The target is the nonstructural protein from a Microviridae species, a family of small single-stranded DNA phages; the stretch used here may be only one domain of it.

Target sequence: MKLTIFSIYDEKAQAFITPFALPQAGMAMRTFADCCNNPEHAFGKHPHDYTLFQIGEFDDETAAITPTKKPLGNGVEFVALELADKQEQLEMTAALDEQEEKTDDVTGTAFPANA

The starting binder is a 64-residue minibinder with two helices joined by a loop.

Starting binder sequence: MKKLSKKAKFQKELLEMQMEEQLEWVKELYEKHGDDFSDYSPEEYEQHMRDFFDILIKYVEENN

Predicted starting complex, target first:
């Protein structure tokens, strides 16, 4: 089985939490969304401070790890309002990047470095 | 509850280990940044992280 490896960037801590693994991104996204929509949870109180990332895949039969860095979305995008508009903007930005890599920067524009 | 597939069981065990490491990470954050980086005390922040991982584990158990 392949497990997908995730983390959450905490802007206040300036660090990614320790990684965790699930069989699919949908499970991580749903859990993160539940926390972001829970006003008793830190993610729900400050969803802007947290960004969910996919950071790799792990094969439990071979121990192979394939590193990735793929933002799945900032916490505000998982709040139960207007997610469709946000998703369309992210898809347009991803198409402009031409790669299957997504960087969820605060800027809406990704510039490749000159060099 | 031992109805999980072998893969789901491995996944759950990893999440439990990762939760324990996450709690130590929270303590280190408060040592590094001080209490004012968050609205929560270290203990409250730790509880929020436990709650997050508990939800993850439940989804693993339910979605096998």
């Amino acid at each position: 089985m392949k497990l997908t490896i995730f983390s959450i960037y905490d802007e206040k801590a300036q660090a990614f939490i320790t990684p965790f693994a699930l069989p699919q991104a949908g499970m991580a996204m749903r859990t993160f969304a539940d926390c972001c929509n829970n006003p008793e949870h830190a993610f729900g109180k400050h969803p802007h401070d947290y960004t969910l990332f996919q950071i790799g895949e792990f094969d439990d039969e071979t121990a192979a790890i394939t590193p990735t860095k793929k933002p799945l979305g900032n916490g505000v995008e998982f709040v139960a309002l207007e997610l469709a508009d946000k998703q369309e903007q992210l898809e347009m930005t991803a198409a402009l990047d031409e790669q299957e890599e997504k960087t969820d920067d605060v800027t809406g524009t990704a510039f490749p470095a000159n060099a | 509850m031992k109805k999980l597939s072998k893969k789901a069981k491995f996944q759950k065990e990893l999440l439990e280990m990762q939760m324990e490491e996450q709690l130590e990470w929270v303590k280190e954050l408060y040592e590094k940044h001080g209490d004012d980086f968050s609205d929560y005390s270290p203990e409250e922040y730790e509880q929020h992280m436990r709650d997050f991982f508990d939800i993850l584990i439940k989804y693993v158990e339910e979605n096998n």

The site on the target has a greasy middle and a more polar rim. Ile8, Phe20, Leu22, Thr31, Phe32 and Phe43 make up much of the middle. Around them lie the loop residues Ala13, Ile17, Thr18 and Pro23, and polar or charged residues such as Asp10, Arg30, Asp34, His46, Asp49 and Tyr50. Every structure and every binding outcome on this page was computed; nothing was measured. The starting binder was the first reference, and the model could not place it on the target with any confidence.

## Leu29→Tyr, Tyr40→Phe, Asp51→Tyr, Phe52→Leu

This mutant changed Leu29 in helix 1, Tyr40 in the loop, and Asp51 and Phe52 in helix 2 of the binder. Next to the reference, it was predicted to bind the target worse, and the reference stayed as it was. Neither binder had a trustworthy pose, so there were no contacts to compare. The result cannot be pinned on any one of the four mutations.

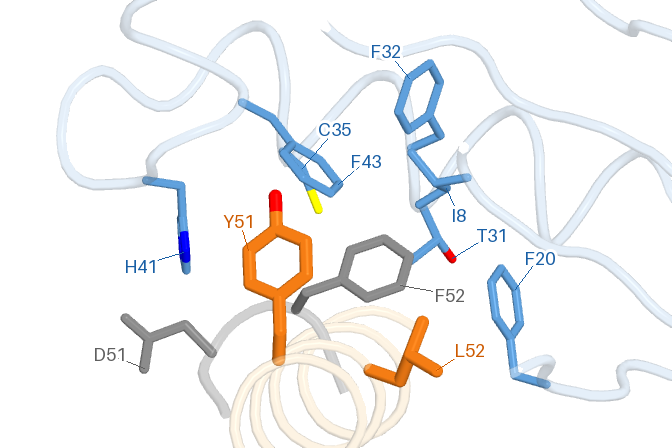
Phe52→Leu and Asp51→Tyr near target residues Ile8, Phe20, Thr31, Phe32, Cys35, His41 and Phe43, with the old side chains in gray, the new ones in orange and the target's residues in blue. Each close-up shows one of several predicted models, with close polar atoms joined by dashes; a bond that most other predictions lack is treated as absent in the text.

## Gln18→Ser, Glu21→Ala

Two polar helix 1 residues of the binder were shortened together. In this double mutant, recognition of the target was predicted to be poorer, so neither mutation was kept. Both side chains lost length and polar groups, but with no reliable pose before or after, the contacts could not say whether that mattered, or at which position.

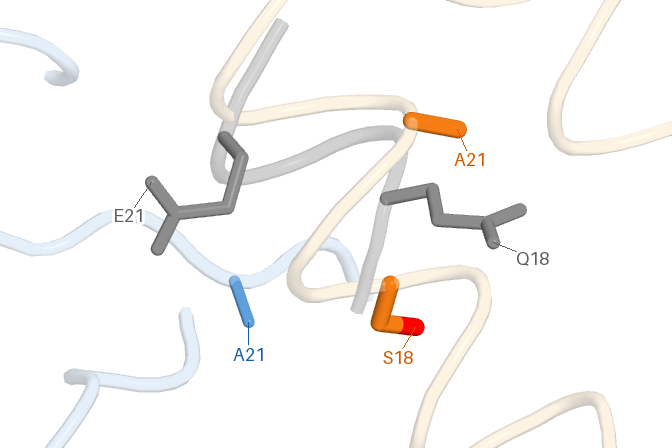
Gln18→Ser and Glu21→Ala near target residue Ala21, with the old binder laid onto the new pose.

## Gln22→Ala

Gln22, also in helix 1, was cut back to alanine. This gave a likely better binder than the reference, by prediction, and the mutant became the new reference. It now had a contact at this position that the model trusted: the backbone of binder Ala22 hydrogen-bonded to target Thr18. The methyl side chain takes no part in that bond. Its small size may simply have let the helix sit close to the target here.

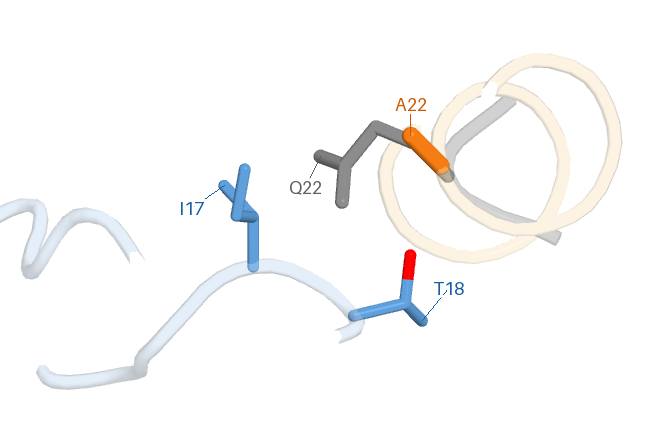
Gln22→Ala near target residues Ile17 and Thr18.

## Leu15→Tyr, Phe37→Tyr

Here a helix 1 leucine and a loop phenylalanine of the binder both became tyrosine. Against the reference, the double mutant likely loses on binding, and by a wide margin; it was dropped. In the reference, Leu15 had packed against target Leu22, and Phe37 against Lys12 and Ala13. Neither tyrosine had a dependable contact. Tyrosine is bulkier and more polar than leucine, which may have suited the greasy spot at Leu22 poorly, but the pair does not show which mutation did the harm.

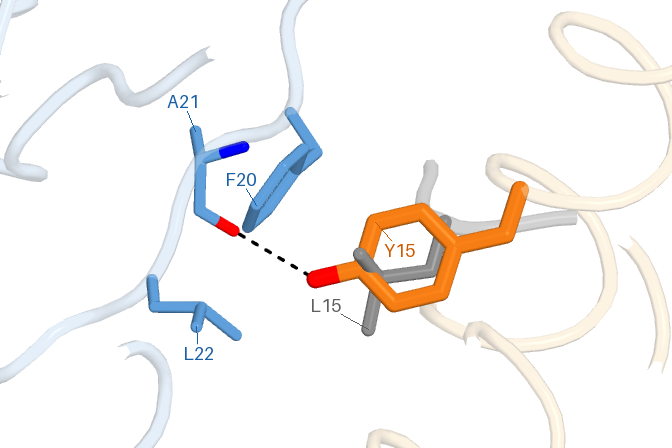
Leu15→Tyr near target residues Phe20, Ala21 and Leu22.

## Gln18→Met, Leu56→Ile

This mutant paired a helix 1 change with one in helix 2. From what the model says, the combination likely diminishes binding, and the reference was retained. Gln18 had packed on target Phe20 while its side chain hydrogen-bonded to the backbone of Ala21. Leu56 had rested against Phe20, Leu22 and Thr31. None of this was seen with confidence in the mutant. Methionine is about as long as glutamine but cannot replace its hydrogen bond, a possible reason for the loss, though the isoleucine was not ruled out here.

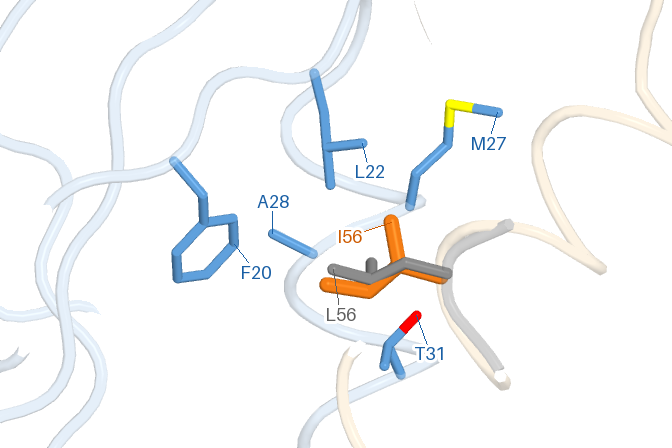
Leu56→Ile near target residues Phe20, Leu22, Met27, Ala28 and Thr31.

## Met49→Pro, Phe52→Ala

Both mutations fell in helix 2 of the binder. Predicted affinity for this double mutant goes down, and steeply, so the reference did not change. Met49 had packed on target Ile17. Phe52 had reached much more of the site: Ile8, Phe20, Thr31, Phe32, Cys35 and Phe43. Alanine is far too small to fill that space, and proline tends to disrupt a helix. Either could have been enough, and the pair leaves their shares unknown.

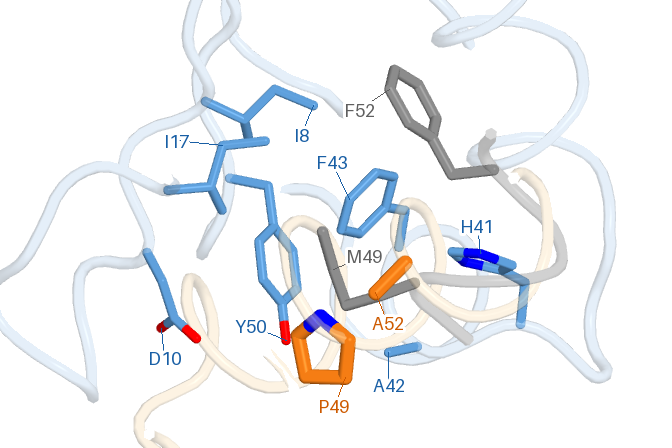
Phe52→Ala and Met49→Pro near target residues Ile8, Asp10, Ile17, His41, Ala42, Phe43 and Tyr50, with the mutant laid onto the earlier design's pose.

## Gln11→Val

Gln11 sits near the start of helix 1, facing target Pro23. Next to the reference, the valine mutant was predicted to bind better, and it was carried forward. Both side chains packed on Pro23, but valine is nonpolar and probably suits a proline neighbor better. Contacts also appeared away from the mutation: binder Tyr40 hydrogen-bonded to target Tyr50, Tyr45 packed on Ala42, and the His48 side chain hydrogen-bonded to the backbone of Glu40.

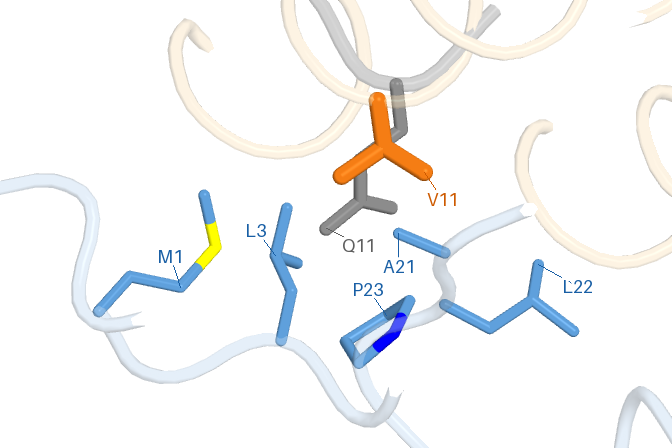
Gln11→Val near target residues Met1, Leu3, Ala21, Leu22 and Pro23.

## Leu15→Met

Leu15 was tested alone, with another nonpolar side chain in its place. In the methionine mutant, recognition of the target was much poorer by prediction, and the mutation was discarded. Leucine's packing on target Leu22 was no longer seen with confidence. Since methionine is also hydrophobic, greasiness alone does not seem to be enough; its longer, unbranched chain may fit less well.

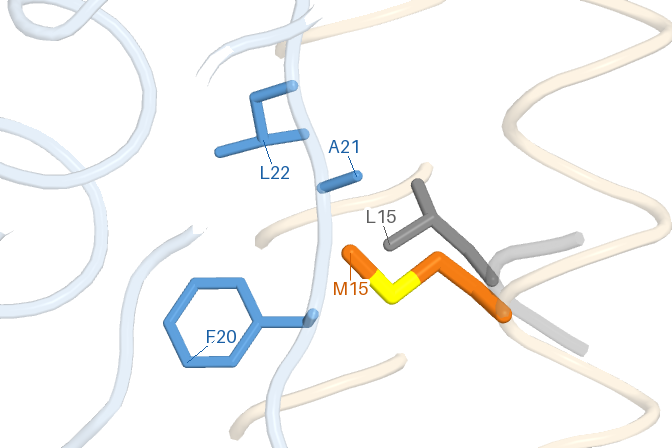
Leu15→Met near target residues Phe20, Ala21 and Leu22.

## Leu15→Arg

The same binder position was given a long, charged side chain. Arginine here makes a likely far poorer binder than the reference, according to the model, and leucine was kept. The packing on target Leu22 again had no reliable replacement. A positive charge is a poor partner for a leucine, and arginine is also much longer than the residue it replaced.

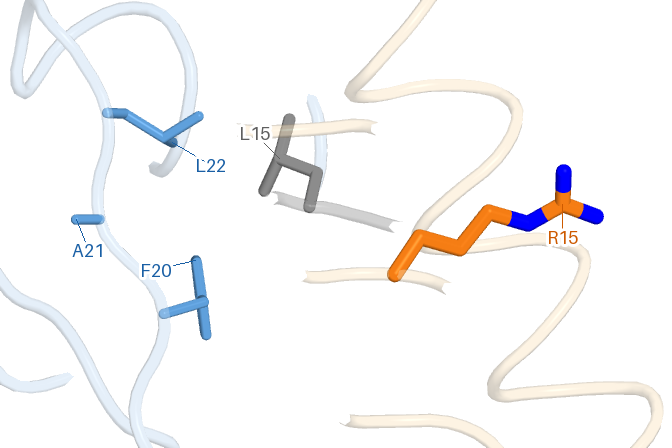
Leu15→Arg near target residues Phe20, Ala21 and Leu22.

## Asp39→Glu

Asp39 lies in the loop of the binder, beside target His46. Against the reference, glutamate likely loses on binding, and aspartate stayed. The local contacts held up: glutamate still hydrogen-bonded to His46 and packed on it as well. What went missing was nearby, namely the hydrogen bond from binder Tyr40 to target Tyr50 and the one from His48 to the backbone of Glu40. The extra length of glutamate may have shifted the loop slightly.

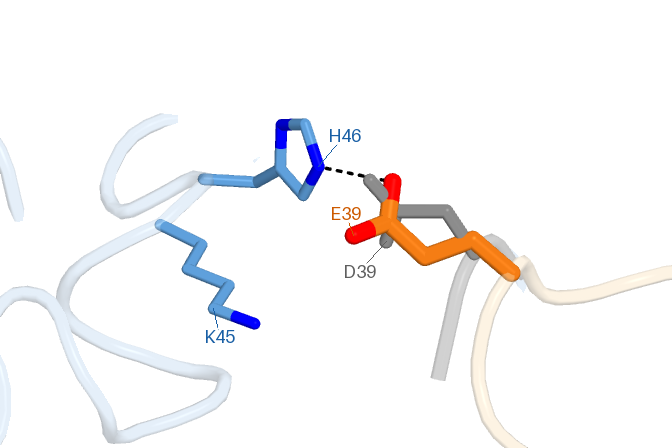
Asp39→Glu near target residues Lys45 and His46.

## His48→Leu

His48 is in helix 2 of the binder. From what the model says, replacing it with leucine likely diminishes binding severely, and the mutant was rejected. The histidine side chain had hydrogen-bonded to the backbone of target Glu40 and Ala42 and packed on His41 and Ala42, while its own backbone hydrogen-bonded to His41. None of these contacts was recovered with confidence. Leucine's side chain cannot form hydrogen bonds, which probably accounts for part of the loss.

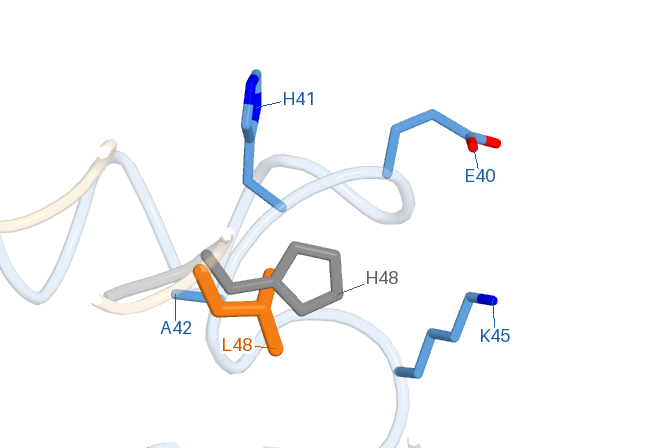
His48→Leu near target residues Glu40, His41, Ala42 and Lys45.

## Leu15→Lys

Helix 1 position 15 was changed once more, this time to lysine. Predicted affinity for the mutant goes down by a large amount, and Leu15 stayed in the reference. Its packing on target Leu22 was lost from view, with no trusted contact in its place. As with arginine, a long chain ending in a positive charge is likely unwelcome against a nonpolar neighbor.

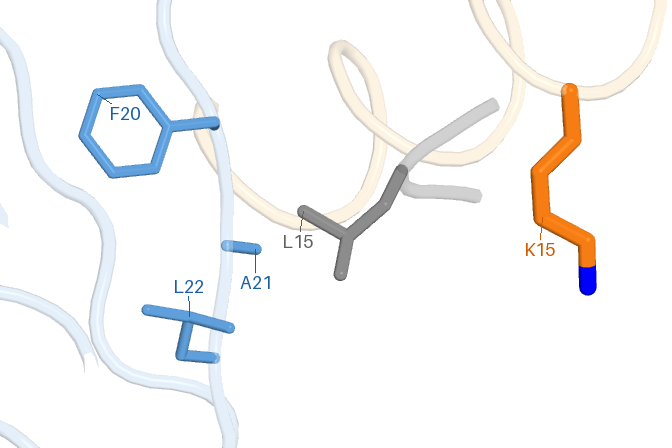
Leu15→Lys near target residues Phe20, Ala21 and Leu22, with the mutant laid onto the earlier design's pose.

## Ile55→Leu

This helix 2 mutation swapped one branched, nonpolar side chain of the binder for another of the same size. Next to the reference, the leucine mutant was predicted to bind better, and it became the new reference. Both residues packed on target Thr31, so the listed contacts do not explain the gain.

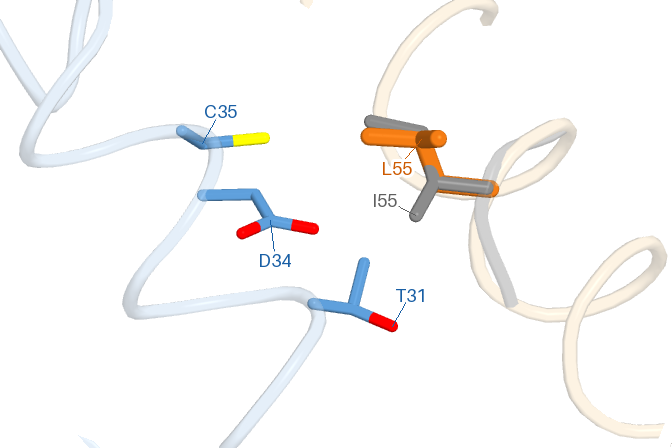
Ile55→Leu near target residues Thr31, Asp34 and Cys35.

## Gln18→Ser

Gln18 was now shortened to serine without any companion mutation. In this mutant, recognition of the target was predicted to be far poorer, and glutamine was kept. Gln18 had packed on target Phe20 and used its side chain to hydrogen-bond to the backbone of Ala21; the model had no confidence in either contact for serine. Serine is polar too, but is probably too short to do both jobs.

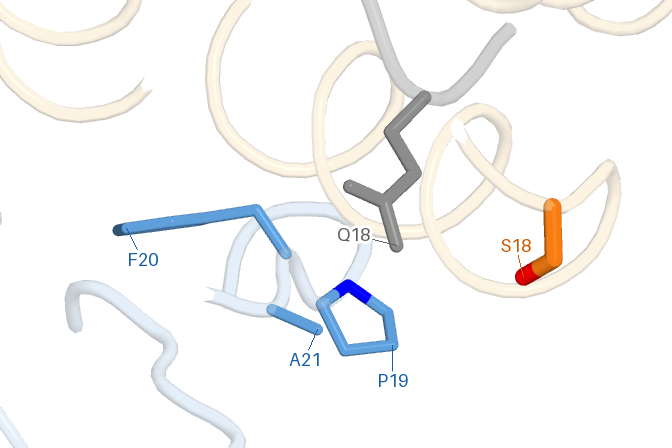
Gln18→Ser near target residues Pro19, Phe20 and Ala21, with the mutant laid onto the earlier design's pose.

## Leu56→Ile

Leu56, in helix 2 of the binder, was replaced on its own. The isoleucine mutant is likely on par with the reference, by prediction, and the reference was left unchanged. Both side chains packed on target Phe20, Leu22 and Thr31, as might be expected of two nonpolar residues of equal size. This makes Gln18→Met the likelier culprit in the earlier double mutant, although the reference had changed in between.

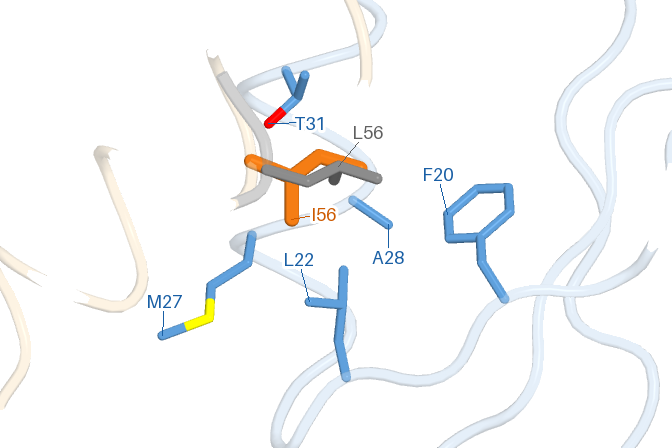
Leu56→Ile near target residues Phe20, Leu22, Met27, Ala28 and Thr31.

## Asp39→Asn

The loop aspartate was changed to asparagine, which is nearly the same size but uncharged. Against the reference, the mutant likely loses on binding, and Asp39 remained. Asparagine kept the hydrogen bond to target His46 but not the packing on it. Elsewhere, binder Tyr45 no longer packed on Ala42, and His48 lost its hydrogen bond to the backbone of Glu40. Loss of the negative charge may have weakened the pairing with His46.

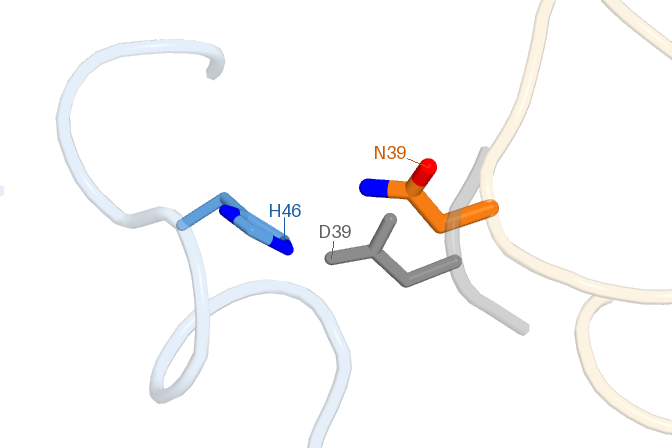
Asp39→Asn near target residue His46.

## Val11→Ile, Phe37→His, Asp39→Asn, Leu56→Ile

Four mutations were combined: one in helix 1, two in the loop and one in helix 2. From what the model says, the set likely enhances binding, and all four were carried forward. Ile11 packed on target Met1, Leu3 and Pro23, where valine had touched only Met1 and Pro23. His37 kept Ala13 but gave up Lys12. Asn39 traded its hydrogen bond to His46 for one to Asp49, and packed on Lys12 and His46. Ile56 kept the contacts of Leu56.

Farther away, binder Trp25 gained packing on Asp10 and Ala13, and Val60 on Met27, while His33 lost its contacts with Ala13 and Phe52 its packing on Phe32. Asparagine alone had been predicted to hurt and Ile56 alone to be neutral, so the benefit probably depends on Ile11, His37 or the combination. The larger nonpolar side chain of Ile11 is one plausible contributor.

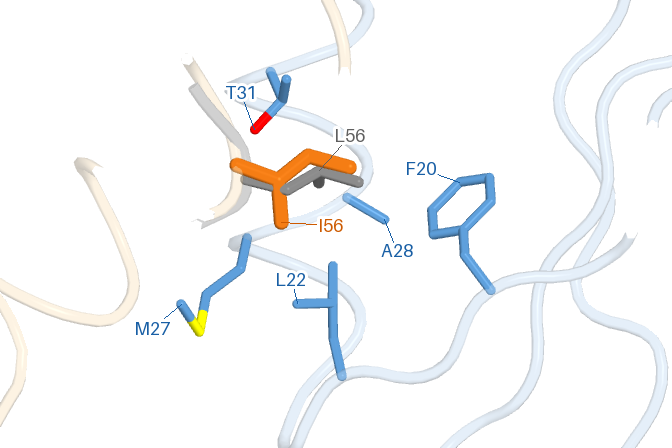
Leu56→Ile, from the quadruple mutant, near target residues Phe20, Leu22, Met27, Ala28 and Thr31.

## Lys7→Arg, Phe10→Tyr

Both mutations were near the start of helix 1 in the binder. Predicted affinity for the double mutant goes up, and it replaced the reference. Arginine keeps the positive charge of lysine, and tyrosine keeps the aromatic ring of phenylalanine. All four side chains packed on target Met1. Ile11 lost its contact with Leu3, and Trp25 its contact with Asp10, so the contacts do not explain the gain, nor can it be divided between the two mutations.

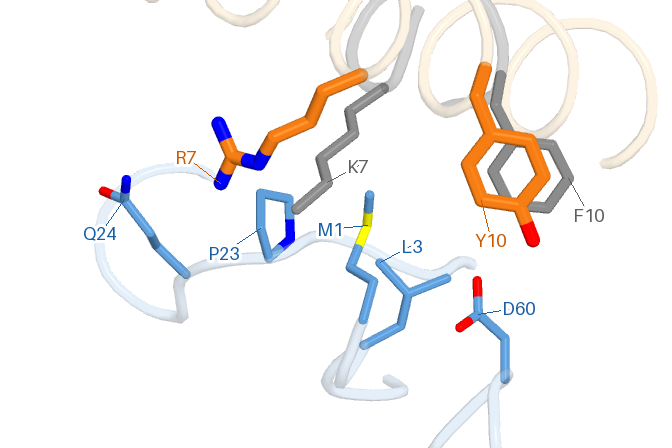
Phe10→Tyr and Lys7→Arg near target residues Met1, Leu3, Pro23, Gln24 and Asp60.

## The final design

This last mutant was the best of the series. It was predicted to bind far better than the starting binder, and the model placed its interface with confidence.

Final binder sequence: MKKLSKRAKYIKELLEMQMEEALEWVKELYEKHGDDHSNYSPEEYEQHMRDFFDLIIKYVEENN

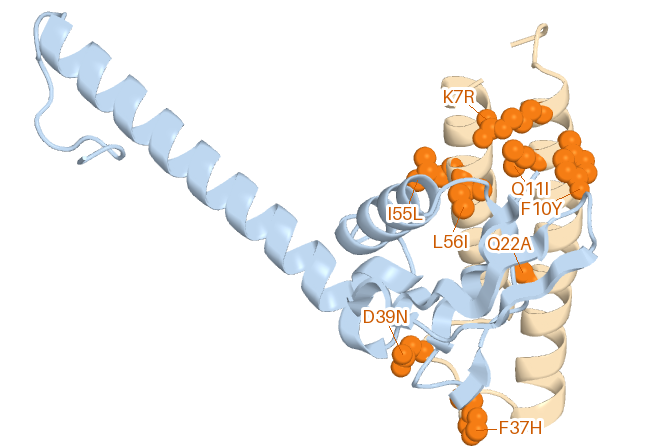
The whole final complex, with the target in pale blue, the binder in pale orange, and the side chains that differ from the starting binder as orange spheres.

## What this target wants from a binder

The predictions favor a nonpolar core supported by a few exact polar contacts. At binder position 15, facing target Leu22, leucine is the clear preference: methionine, arginine and lysine each did much worse alone, and tyrosine failed as part of a pair. Avoid longer side chains there, and charged ones above all.

Position 18 favors glutamine, which can cover Phe20 and hydrogen-bond to the backbone of Ala21. Serine alone was much worse, and methionine did poorly in a pair. Position 48 favors histidine, whose side chain bonds to the backbone of Glu40 and Ala42; leucine is best avoided.

In helix 2, a large aromatic residue at position 52 looks valuable for filling the space among Ile8, Phe20, Thr31, Cys35 and Phe43. Met49 packs on Ile17. Both are worth keeping, though they were never tested singly. Position 56 accepts leucine or isoleucine, and position 55 favored leucine over isoleucine for reasons the contacts do not show.

In helix 1, a small residue at position 22 and a nonpolar one at position 11, near Pro23, are favored. Arginine at position 7 and tyrosine at position 10 came in together, so their separate value is unknown.

The loop calls for more caution. At position 39, glutamate and asparagine each lost to aspartate when tried alone, yet asparagine was part of a successful set that included His37. That residue's choice seems to depend on its surroundings, so it is best tested together with its neighbors.